# Substitutions in a minibinder against an HNH endonuclease

Target, an HNH endonuclease or one domain of it: MATRLHVLLLLAARTDSRASLQEGHWQTGCLHCRSRIGITAAGKPWPGTTLEHIVPRSWFGRSQAKDLVVQVESADDPRNLALACARCNHQKGRGPDARGPADTRAHAIVERLLATRMSRWRALE

Starting binder, 93 residues: DNEELFDRGANIFYTIEDNLEYYEMIKDDPEYPESYKRYILDYLAELMDEYEELMAALNEDDEEFMEEFGEEVYYYRREYEELKREFDEILAQ

Computed backbone of the complex, before any changes:
Amino acid sequence: MATRLHVLLLLAARTDSRASLQEGHWQTGCLHCRSRIGITAAGKPWPGTTLEHIVPRSWFGRSQAKDLVVQVESADDPRNLALACARCNHQKGRGPDARGPADTRAHAIVERLLATRMSRWRALE
Amino acid sequence: DNEELFDRGANIFYTIEDNLEYYEMIKDDPEYPESYKRYILDYLAELMDEYEELMAALNEDDEEFMEEFGEEVYYYRREYEELKREFDEILAQ
């Protein structure tokens, strides 16, 4: 059942240049607030660690998000995935995600988050 | 307005889906505190209440909106019944 989520969490950690494997756990800073979060080597998240879709899944298929979607190609592409603490991920969900891609402020926030994620990008080997 | 309600509802739909998947991953794992599992269930309940309120508020008589978004509205309403059934089964256990 959770194989997809484990795979996506591992992809997010392995492509995060701030993540390091320490004592069998991938540890990194939240995309938003830099609090310490992590997952096990098998991809099992710590309580309070979440997977964030930077471009929200609800924006895919919307014409106003096309400029962002072309940067990541699909919702589950590692370039669209980040580790984030539950608090920040929930705040994003209630804020820019919920306002939709036609809202210019929400669009700009998501675009900046993609840029932040790419500044932390580490290619898989 | 209808588009704003729809955007909020669609986002919550995927949040519910994600948290149901997360709960399924951890529900039988003793390394997760039971209080954390309960937190996720409480969050799911809040999300479902909000989703139902938003989707009930949509004005389906808005022809312009339904022409552009009607297929997605029907998709979310149909698929949500499955998510709700999954959640109700979890609560029954």

The site on the target ran from Arg4, Leu5 and His6, across a loop carrying Lys44, Pro45 and Pro47, to Arg57, Arg62 and the helical stretch from Asn89 to Arg99. The binder faced it mainly with helix 1, joined by the following loop and parts of helices 2 and 3.

Nothing was measured in the lab, and all structures and effects here are computed predictions. Each mutant was made from, and compared with, the best design up to that point, called the template. All substitutions are in the binder.

## 1. Met25Phe

Met25, in helix 1, rested against the target's Leu5, His6 and Pro45. Basically, Met25Phe pushed predicted binding sharply downward, and it was dropped.

The ring kept those partners and reached target Ala2, but contacts shifted farther along the helix, where binder Glu3 lost its salt bridge to target Arg62. A rigid ring may have fitted less easily than flexible methionine, disturbing how the helix sat.

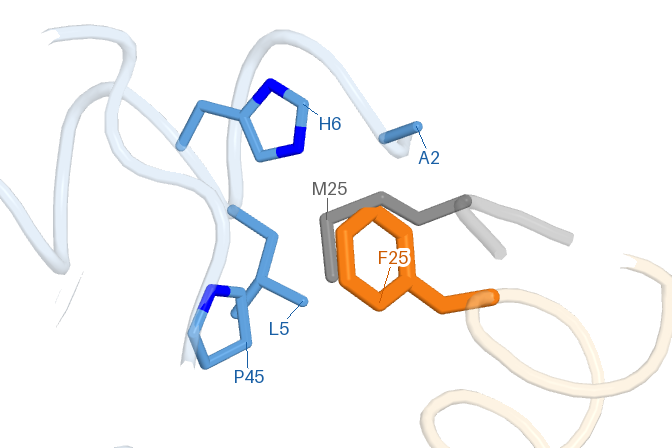
Met25Phe, with the old side chain in gray, the new one in orange, and target Ala2, Leu5, His6 and Pro45 in blue. Each close-up shows one of several predicted models, with close polar atoms joined by dashes; the description keeps to bonds found in a majority of the models.

## 2. Phe69Leu

Phe69, in helix 3, lay against the target's Arg62. For Phe69Leu, the model expected binding to rise steeply, and this mutant became the template.

Leucine touched the same arginine. Elsewhere, binder Met25 gained a backbone hydrogen bond to target Lys44, while binder Arg8 lost contact with target Ala98. The smaller side chain may have let the binder settle differently, but the contacts did not explain so large a gain.

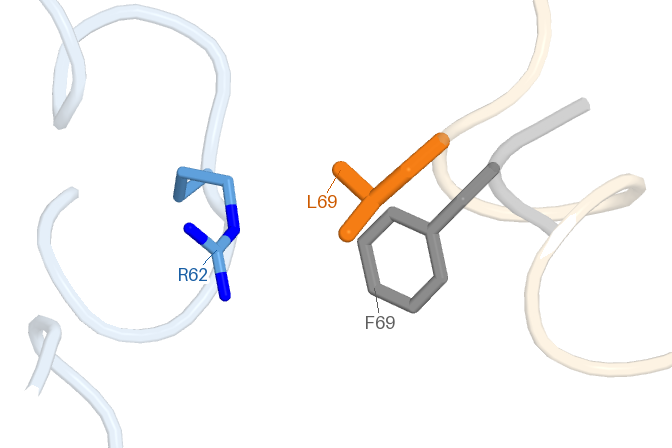
Phe69Leu beside target Arg62.

## 3. Asp18Trp

Asp18, in helix 1, formed a salt bridge with the target's Arg57. The predicted effect of Asp18Trp on binding was strongly unfavorable, so aspartate stayed.

Tryptophan gave up the charge pair and lay against target Leu5, Pro45, Thr50 and Leu51. Binder Tyr22 lost its contacts with Leu5, Thr50 and Leu51 in that patch. The indole probably crowded out a well-placed neighbor, so its new packing came at a double cost.

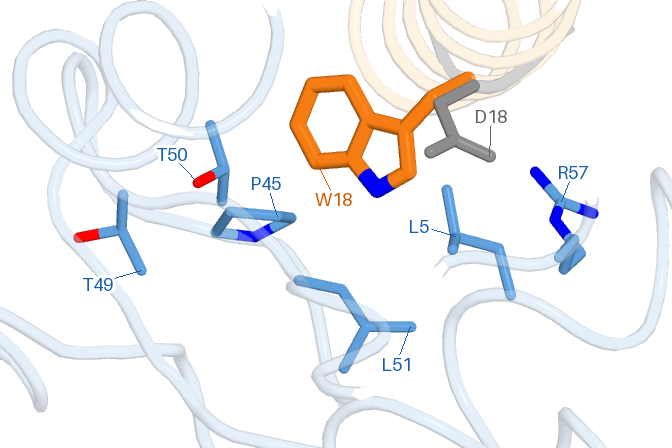
Asp18Trp among target Leu5, Pro45, Thr50, Leu51 and Arg57.

## 4. Glu68Trp

Glu68, in helix 3, only grazed the target's Gln64. Basically, Glu68Trp drove predicted binding far down, and it was rejected.

The binder docked in a different pose, where the tryptophan had no consistent partner. Placing a large aromatic group at this polar edge may have disfavored the earlier arrangement, though no particular contact showed why.

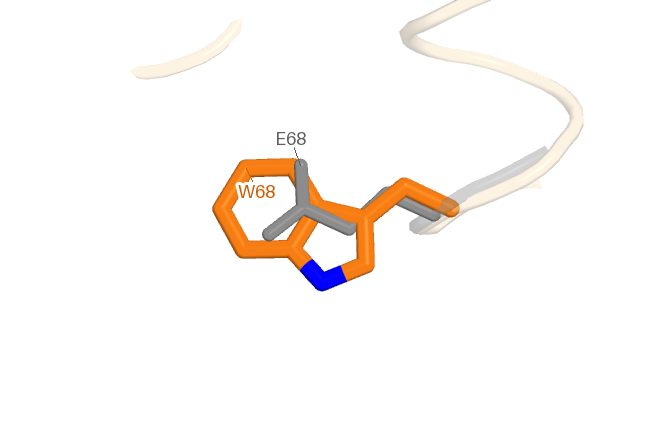
Glu68Trp, with the old binder overlaid on the new pose and no target residue near enough to draw.

## 5. Tyr14Val/Met25His

In helix 1, Tyr14 lay against the target's Arg57 and Ser58. Met25 touched target Leu5 and His6, and its backbone hydrogen-bonded to Lys44. For Tyr14Val/Met25His, the model expected binding to fall steeply, and neither substitution was kept.

No reliable complex emerged. Valine removed a broad ring and suits helices poorly, while histidine brought polarity to a largely nonpolar contact. Either could have been responsible.

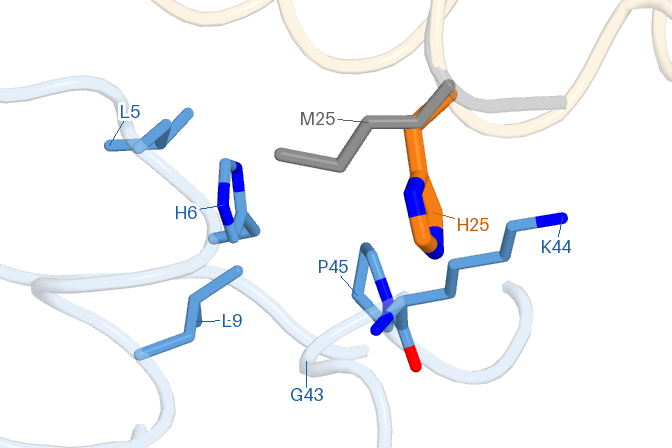
Met25His near target Leu5, His6, Lys44 and Pro45, with the mutant overlaid on the template's pose.

## 6. Tyr14Lys/Leu69Ile

Tyr14 covered the target's Arg57 and Ser58, and Leu69 touched its Arg62. The computed effect of Tyr14Lys/Leu69Ile on binding was strongly unfavorable, leaving the template unchanged.

The model could not place this binder with confidence. Lysine would have put a positive charge beside target Arg57, and isoleucine branches closer to the backbone than leucine does. Both mutants lacking Tyr14 fared badly, which suggested that the ring mattered, although each carried a second substitution.

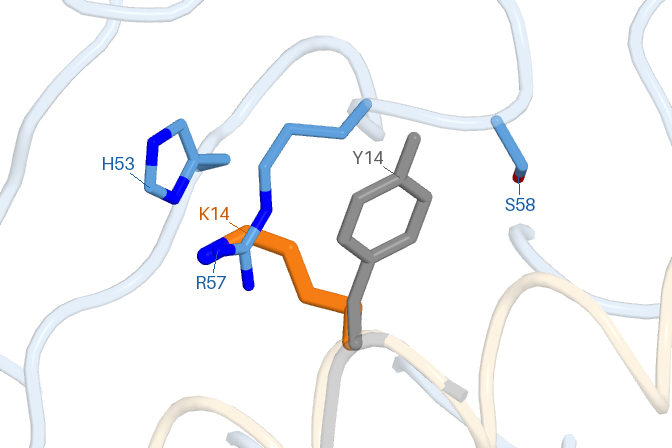
Tyr14Lys near target His53, Arg57 and Ser58, with the mutant overlaid on the template's pose.

## 7. Asn11Asp/Leu69His

Asn11, in helix 1, touched the target's Gly93 and hydrogen-bonded to its backbone, while Leu69 met target Arg62. Basically, Asn11Asp/Leu69His sent predicted binding sharply downward, and the pair was discarded.

The docking was too uncertain to give new contacts. Aspartate may have been repelled by nearby target Asp97, or histidine may have been a poor replacement for leucine's nonpolar surface. The two effects could not be separated.

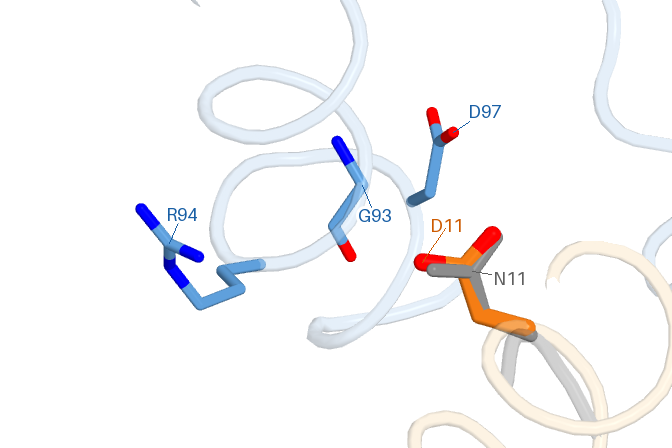
Asn11Asp near target Gly93, Arg94 and Asp97, with the mutant overlaid on the template's pose.

## 8. Tyr43Leu

Tyr43, in helix 2, both leaned on and hydrogen-bonded to the target's His90. For Tyr43Leu, the model expected binding to fall, and tyrosine was retained.

Leucine made no lasting contact with the target, and the bond from binder Met25's backbone to target Lys44 also disappeared. The histidine probably called for tyrosine's reach and hydroxyl group, neither of which leucine could supply.

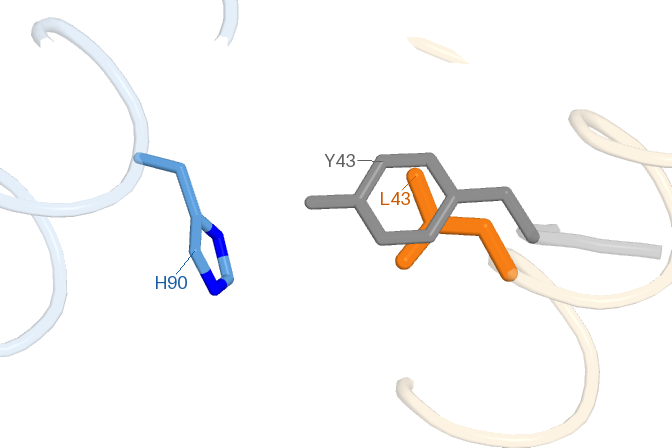
Tyr43Leu beside target His90.

## 9. Asn11Ala/Thr15Arg

Asn11 hydrogen-bonded to the backbone of the target's Gly93, whereas Thr15, one helical turn away, had no consistent partner. The predicted effect of Asn11Ala/Thr15Arg on binding was favorable, and both substitutions entered the template.

Ala11 sat against target Asp97 and Ala98. Arg15 formed a salt bridge with that aspartate and a hydrogen bond to the backbone of target Asn89, despite lying near the like charge of target Lys92. Binder Glu31 also paired with target Lys44. Alanine may have made room for the long arginine, but neither substitution was tested alone.

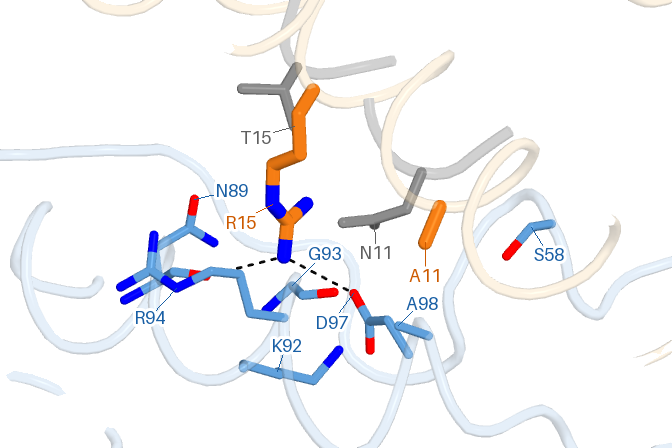
Asn11Ala/Thr15Arg with target Asn89, Lys92, Gly93, Asp97 and Ala98.

## 10. Arg15Thr/Tyr22Gln

Arg15 engaged the target's Asn89 and Asp97. Tyr22, also in helix 1, lay on target Leu5 and Thr50 and hydrogen-bonded to the backbone of Leu51. Basically, Arg15Thr/Tyr22Gln pushed predicted binding far downward, so the template stood.

Threonine no longer held on to the target, and glutamine merely brushed the patch that tyrosine had occupied. Binder Glu21 and Glu31 lost their salt bridges too. Weakening two attachment points at once probably explained the drop, though the share of each was unknown.

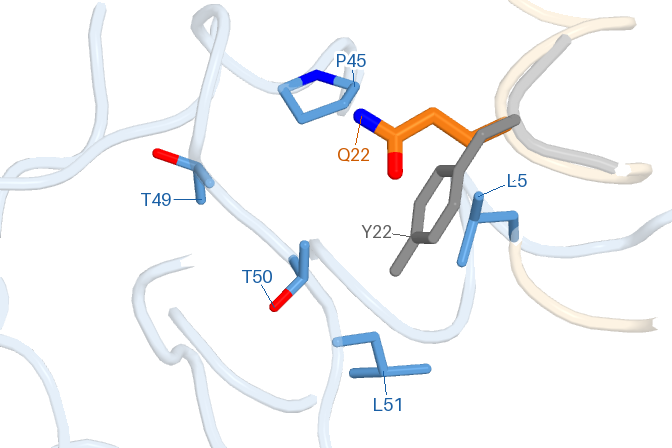
Tyr22Gln among target Leu5, Pro45, Thr49, Thr50 and Leu51.

## 11. Glu21Asn

Glu21, in helix 1, formed a salt bridge with the target's Arg4, touched Leu5 and hydrogen-bonded to its backbone. For Glu21Asn, the model expected binding to hold about steady, and the substitution was not adopted.

Asparagine only skimmed target Leu5, and binder Glu31 lost its pairing with target Lys44. New packing, by binder Tyr22 on target Pro45 and binder Met25 on target Lys44, may have compensated. Salt bridges exposed to water also often contribute little.

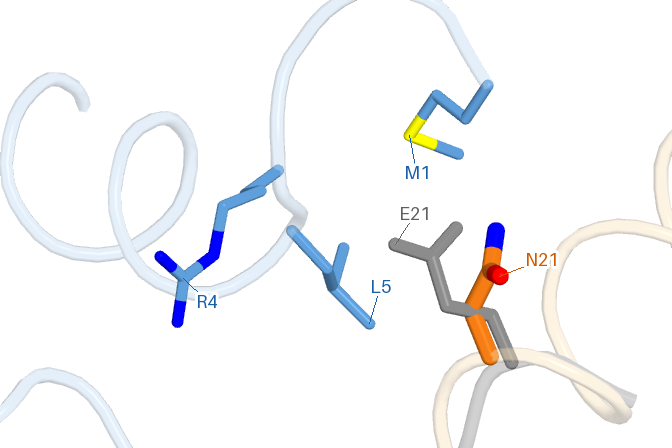
Glu21Asn near target Met1, Arg4 and Leu5.

## 12. Ala10Glu/Tyr32Trp

Ala10, in helix 1, was just within reach of the target's Ser58. Tyr32, in the following loop, lay against target Lys44 and Pro47 and hydrogen-bonded to the backbone of Pro45. The computed effect of Ala10Glu/Tyr32Trp on binding was strongly unfavorable, and both were dropped.

The binder took up another pose, with Trp32 against target His25, Thr40, Trp46 and Pro47, and Glu10 without a stable partner. The larger ring may not have fitted tyrosine's place, but the glutamate could also have caused the move.

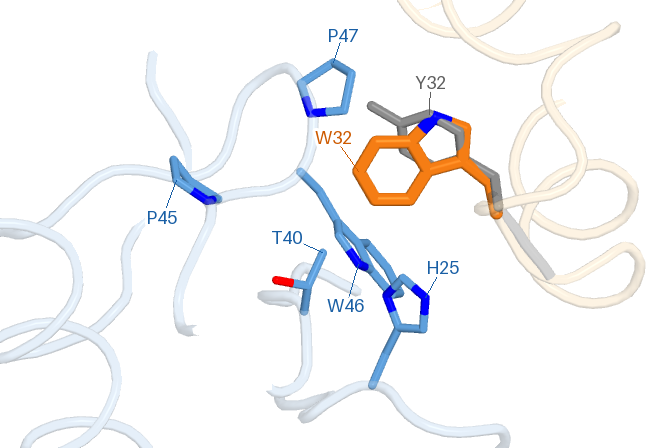
Tyr32Trp with target His25, Thr40, Pro45, Trp46 and Pro47, the old binder overlaid on the new pose.

## 13. Leu44Gly

The binder's Leu44, in helix 2, had no persistent contact with the target. Basically, Leu44Gly moved predicted binding nowhere, and leucine stayed.

Glycine made no contact either, consistent with a position outside the interface. It tends to destabilize helices, however, so an unchanged binding prediction did not show that the fold was equally stable.

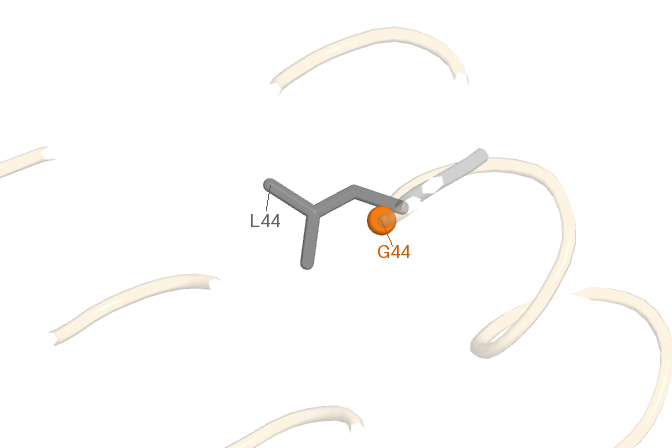
Leu44Gly, with no target residue near enough to draw.

## 14. Glu4Ala/Glu21Asn

Glu4, early in helix 1, had no regular partner, while Glu21 engaged the target's Arg4 and Leu5. For Glu4Ala/Glu21Asn, the model expected binding to stay roughly level, and the template was kept.

Ala4 came into faint contact with target Ala98, and Asn21 with target Met1 and Leu5. The binder's Tyr22 and Met25 gained the same packing as with Glu21Asn alone, supporting the inference that the salt bridge to target Arg4 was dispensable.

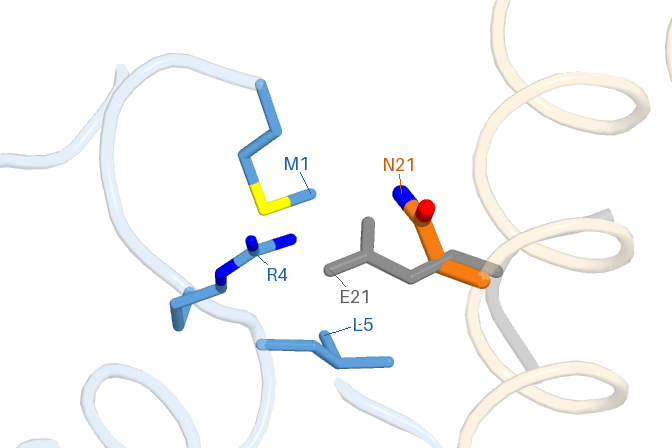
Glu21Asn beside target Met1, Arg4 and Leu5.

## 15. Glu4Ala/Tyr75Lys

Neither Glu4 nor Tyr75, in helix 3, touched the target consistently. The predicted effect of Glu4Ala/Tyr75Lys on binding was essentially null, and neither was carried forward.

Both new side chains also stayed clear, which probably explained the tolerance. Binder Tyr22 traded its contacts with target Thr50 and Leu51 for one with Pro45, suggesting that the ring had some freedom within its patch.

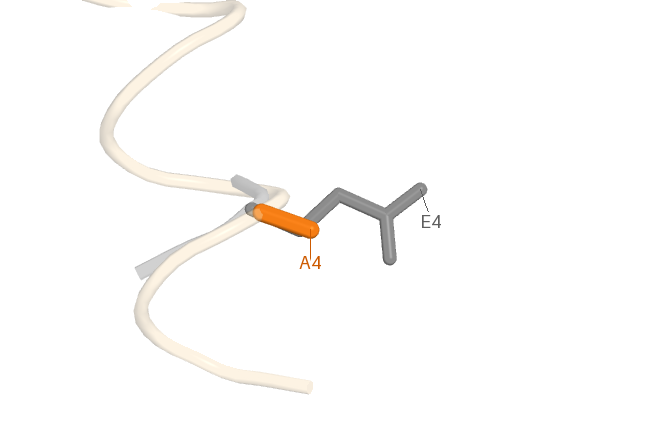
Glu4Ala, with no target residue close enough to show.

## 16. Glu31Asp

Glu31, in the loop after helix 1, formed a salt bridge with the target's Lys44. Basically, Glu31Asp left predicted binding about where it was, so glutamate remained.

Aspartate kept the salt bridge. The flexible lysine could presumably reach an acid one carbon shorter.

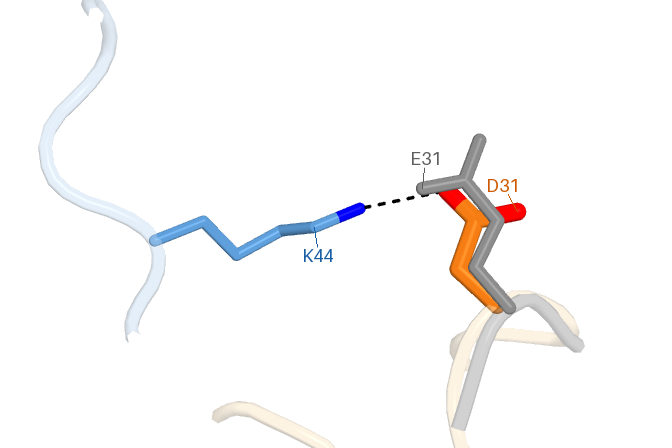
Glu31Asp beside target Lys44.

## 17. Leu69Phe

Leu69 rested on the target's Arg62, and this substitution restored the starting residue. For Leu69Phe, the model expected binding to hold, and leucine remained in the template.

Phenylalanine touched the same arginine, with small contact shifts at binder Arg15 and Tyr22. Leucine's large advantage in mutant 2 therefore did not recur. It may have depended on the rest of the sequence, which now included Ala11 and Arg15, but the contacts offered no clear explanation.

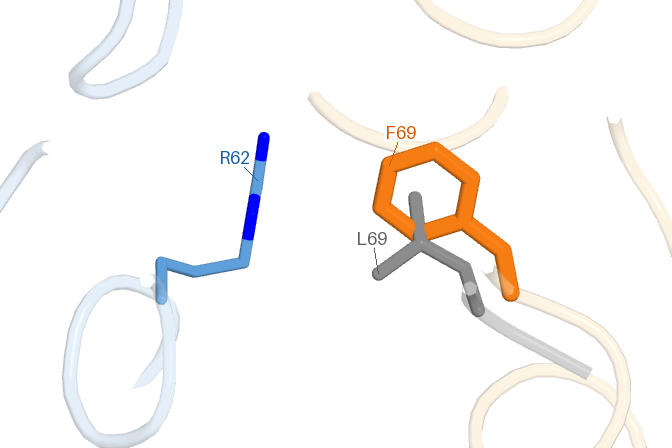
Leu69Phe beside target Arg62.

## The resulting design

The best design overall was mutant 9, which carried Asn11Ala/Thr15Arg/Phe69Leu. Its interface was modelled with confidence, and its predicted binding was far better than that of the starting binder.

Final sequence: DNEELFDRGAAIFYRIEDNLEYYEMIKDDPEYPESYKRYILDYLAELMDEYEELMAALNEDDEEFMEELGEEVYYYRREYEELKREFDEILAQ

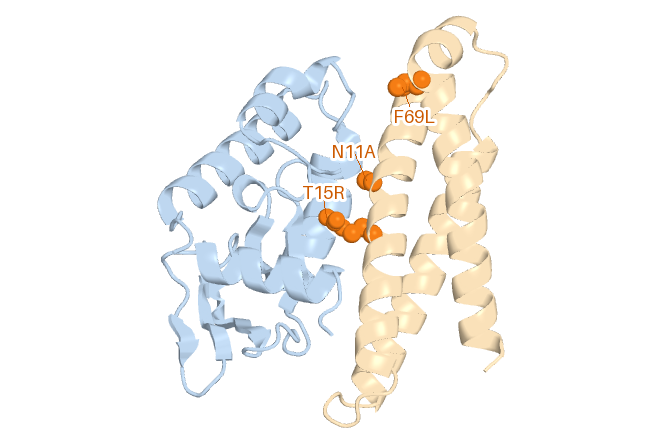
The final complex, with the target in pale blue, the binder in pale orange and side chains that differ from the start as orange spheres.

## What the target wants from a binder

The predictions favored a long helix offering acids to the target's arginines: binder Glu3 and Asp7 to Arg62, and Glu17 and Asp18 to Arg57. Of these, only Asp18 was probed. A small residue at binder position 11 and an arginine at 15 were favored as a pair, facing target Asn89, Asp97 and Ala98.

Packing came from flexible Met25 on target Leu5, His6 and Pro45, and from the binder's tyrosines: Tyr14 on Arg57 and Ser58, Tyr22 on Leu5 and Thr50, Tyr32 and Tyr36 on Pro47, and Tyr39 and Tyr43 on His90. Single substitutions supported Met25 and Tyr43, whereas Tyr14, Tyr22 and Tyr32 were only changed in double mutants. Leucine suited binder position 69, as did phenylalanine once Ala11 and Arg15 were present. Positions 4, 21, 31, 44 and 75 tolerated the replacements tried.

The predictions argued against bulky aromatics at binder positions 18, 25 and 68, and against giving up the tyrosines at the interface. They favored side chains that matched the local charge and fitted without displacing a neighbor.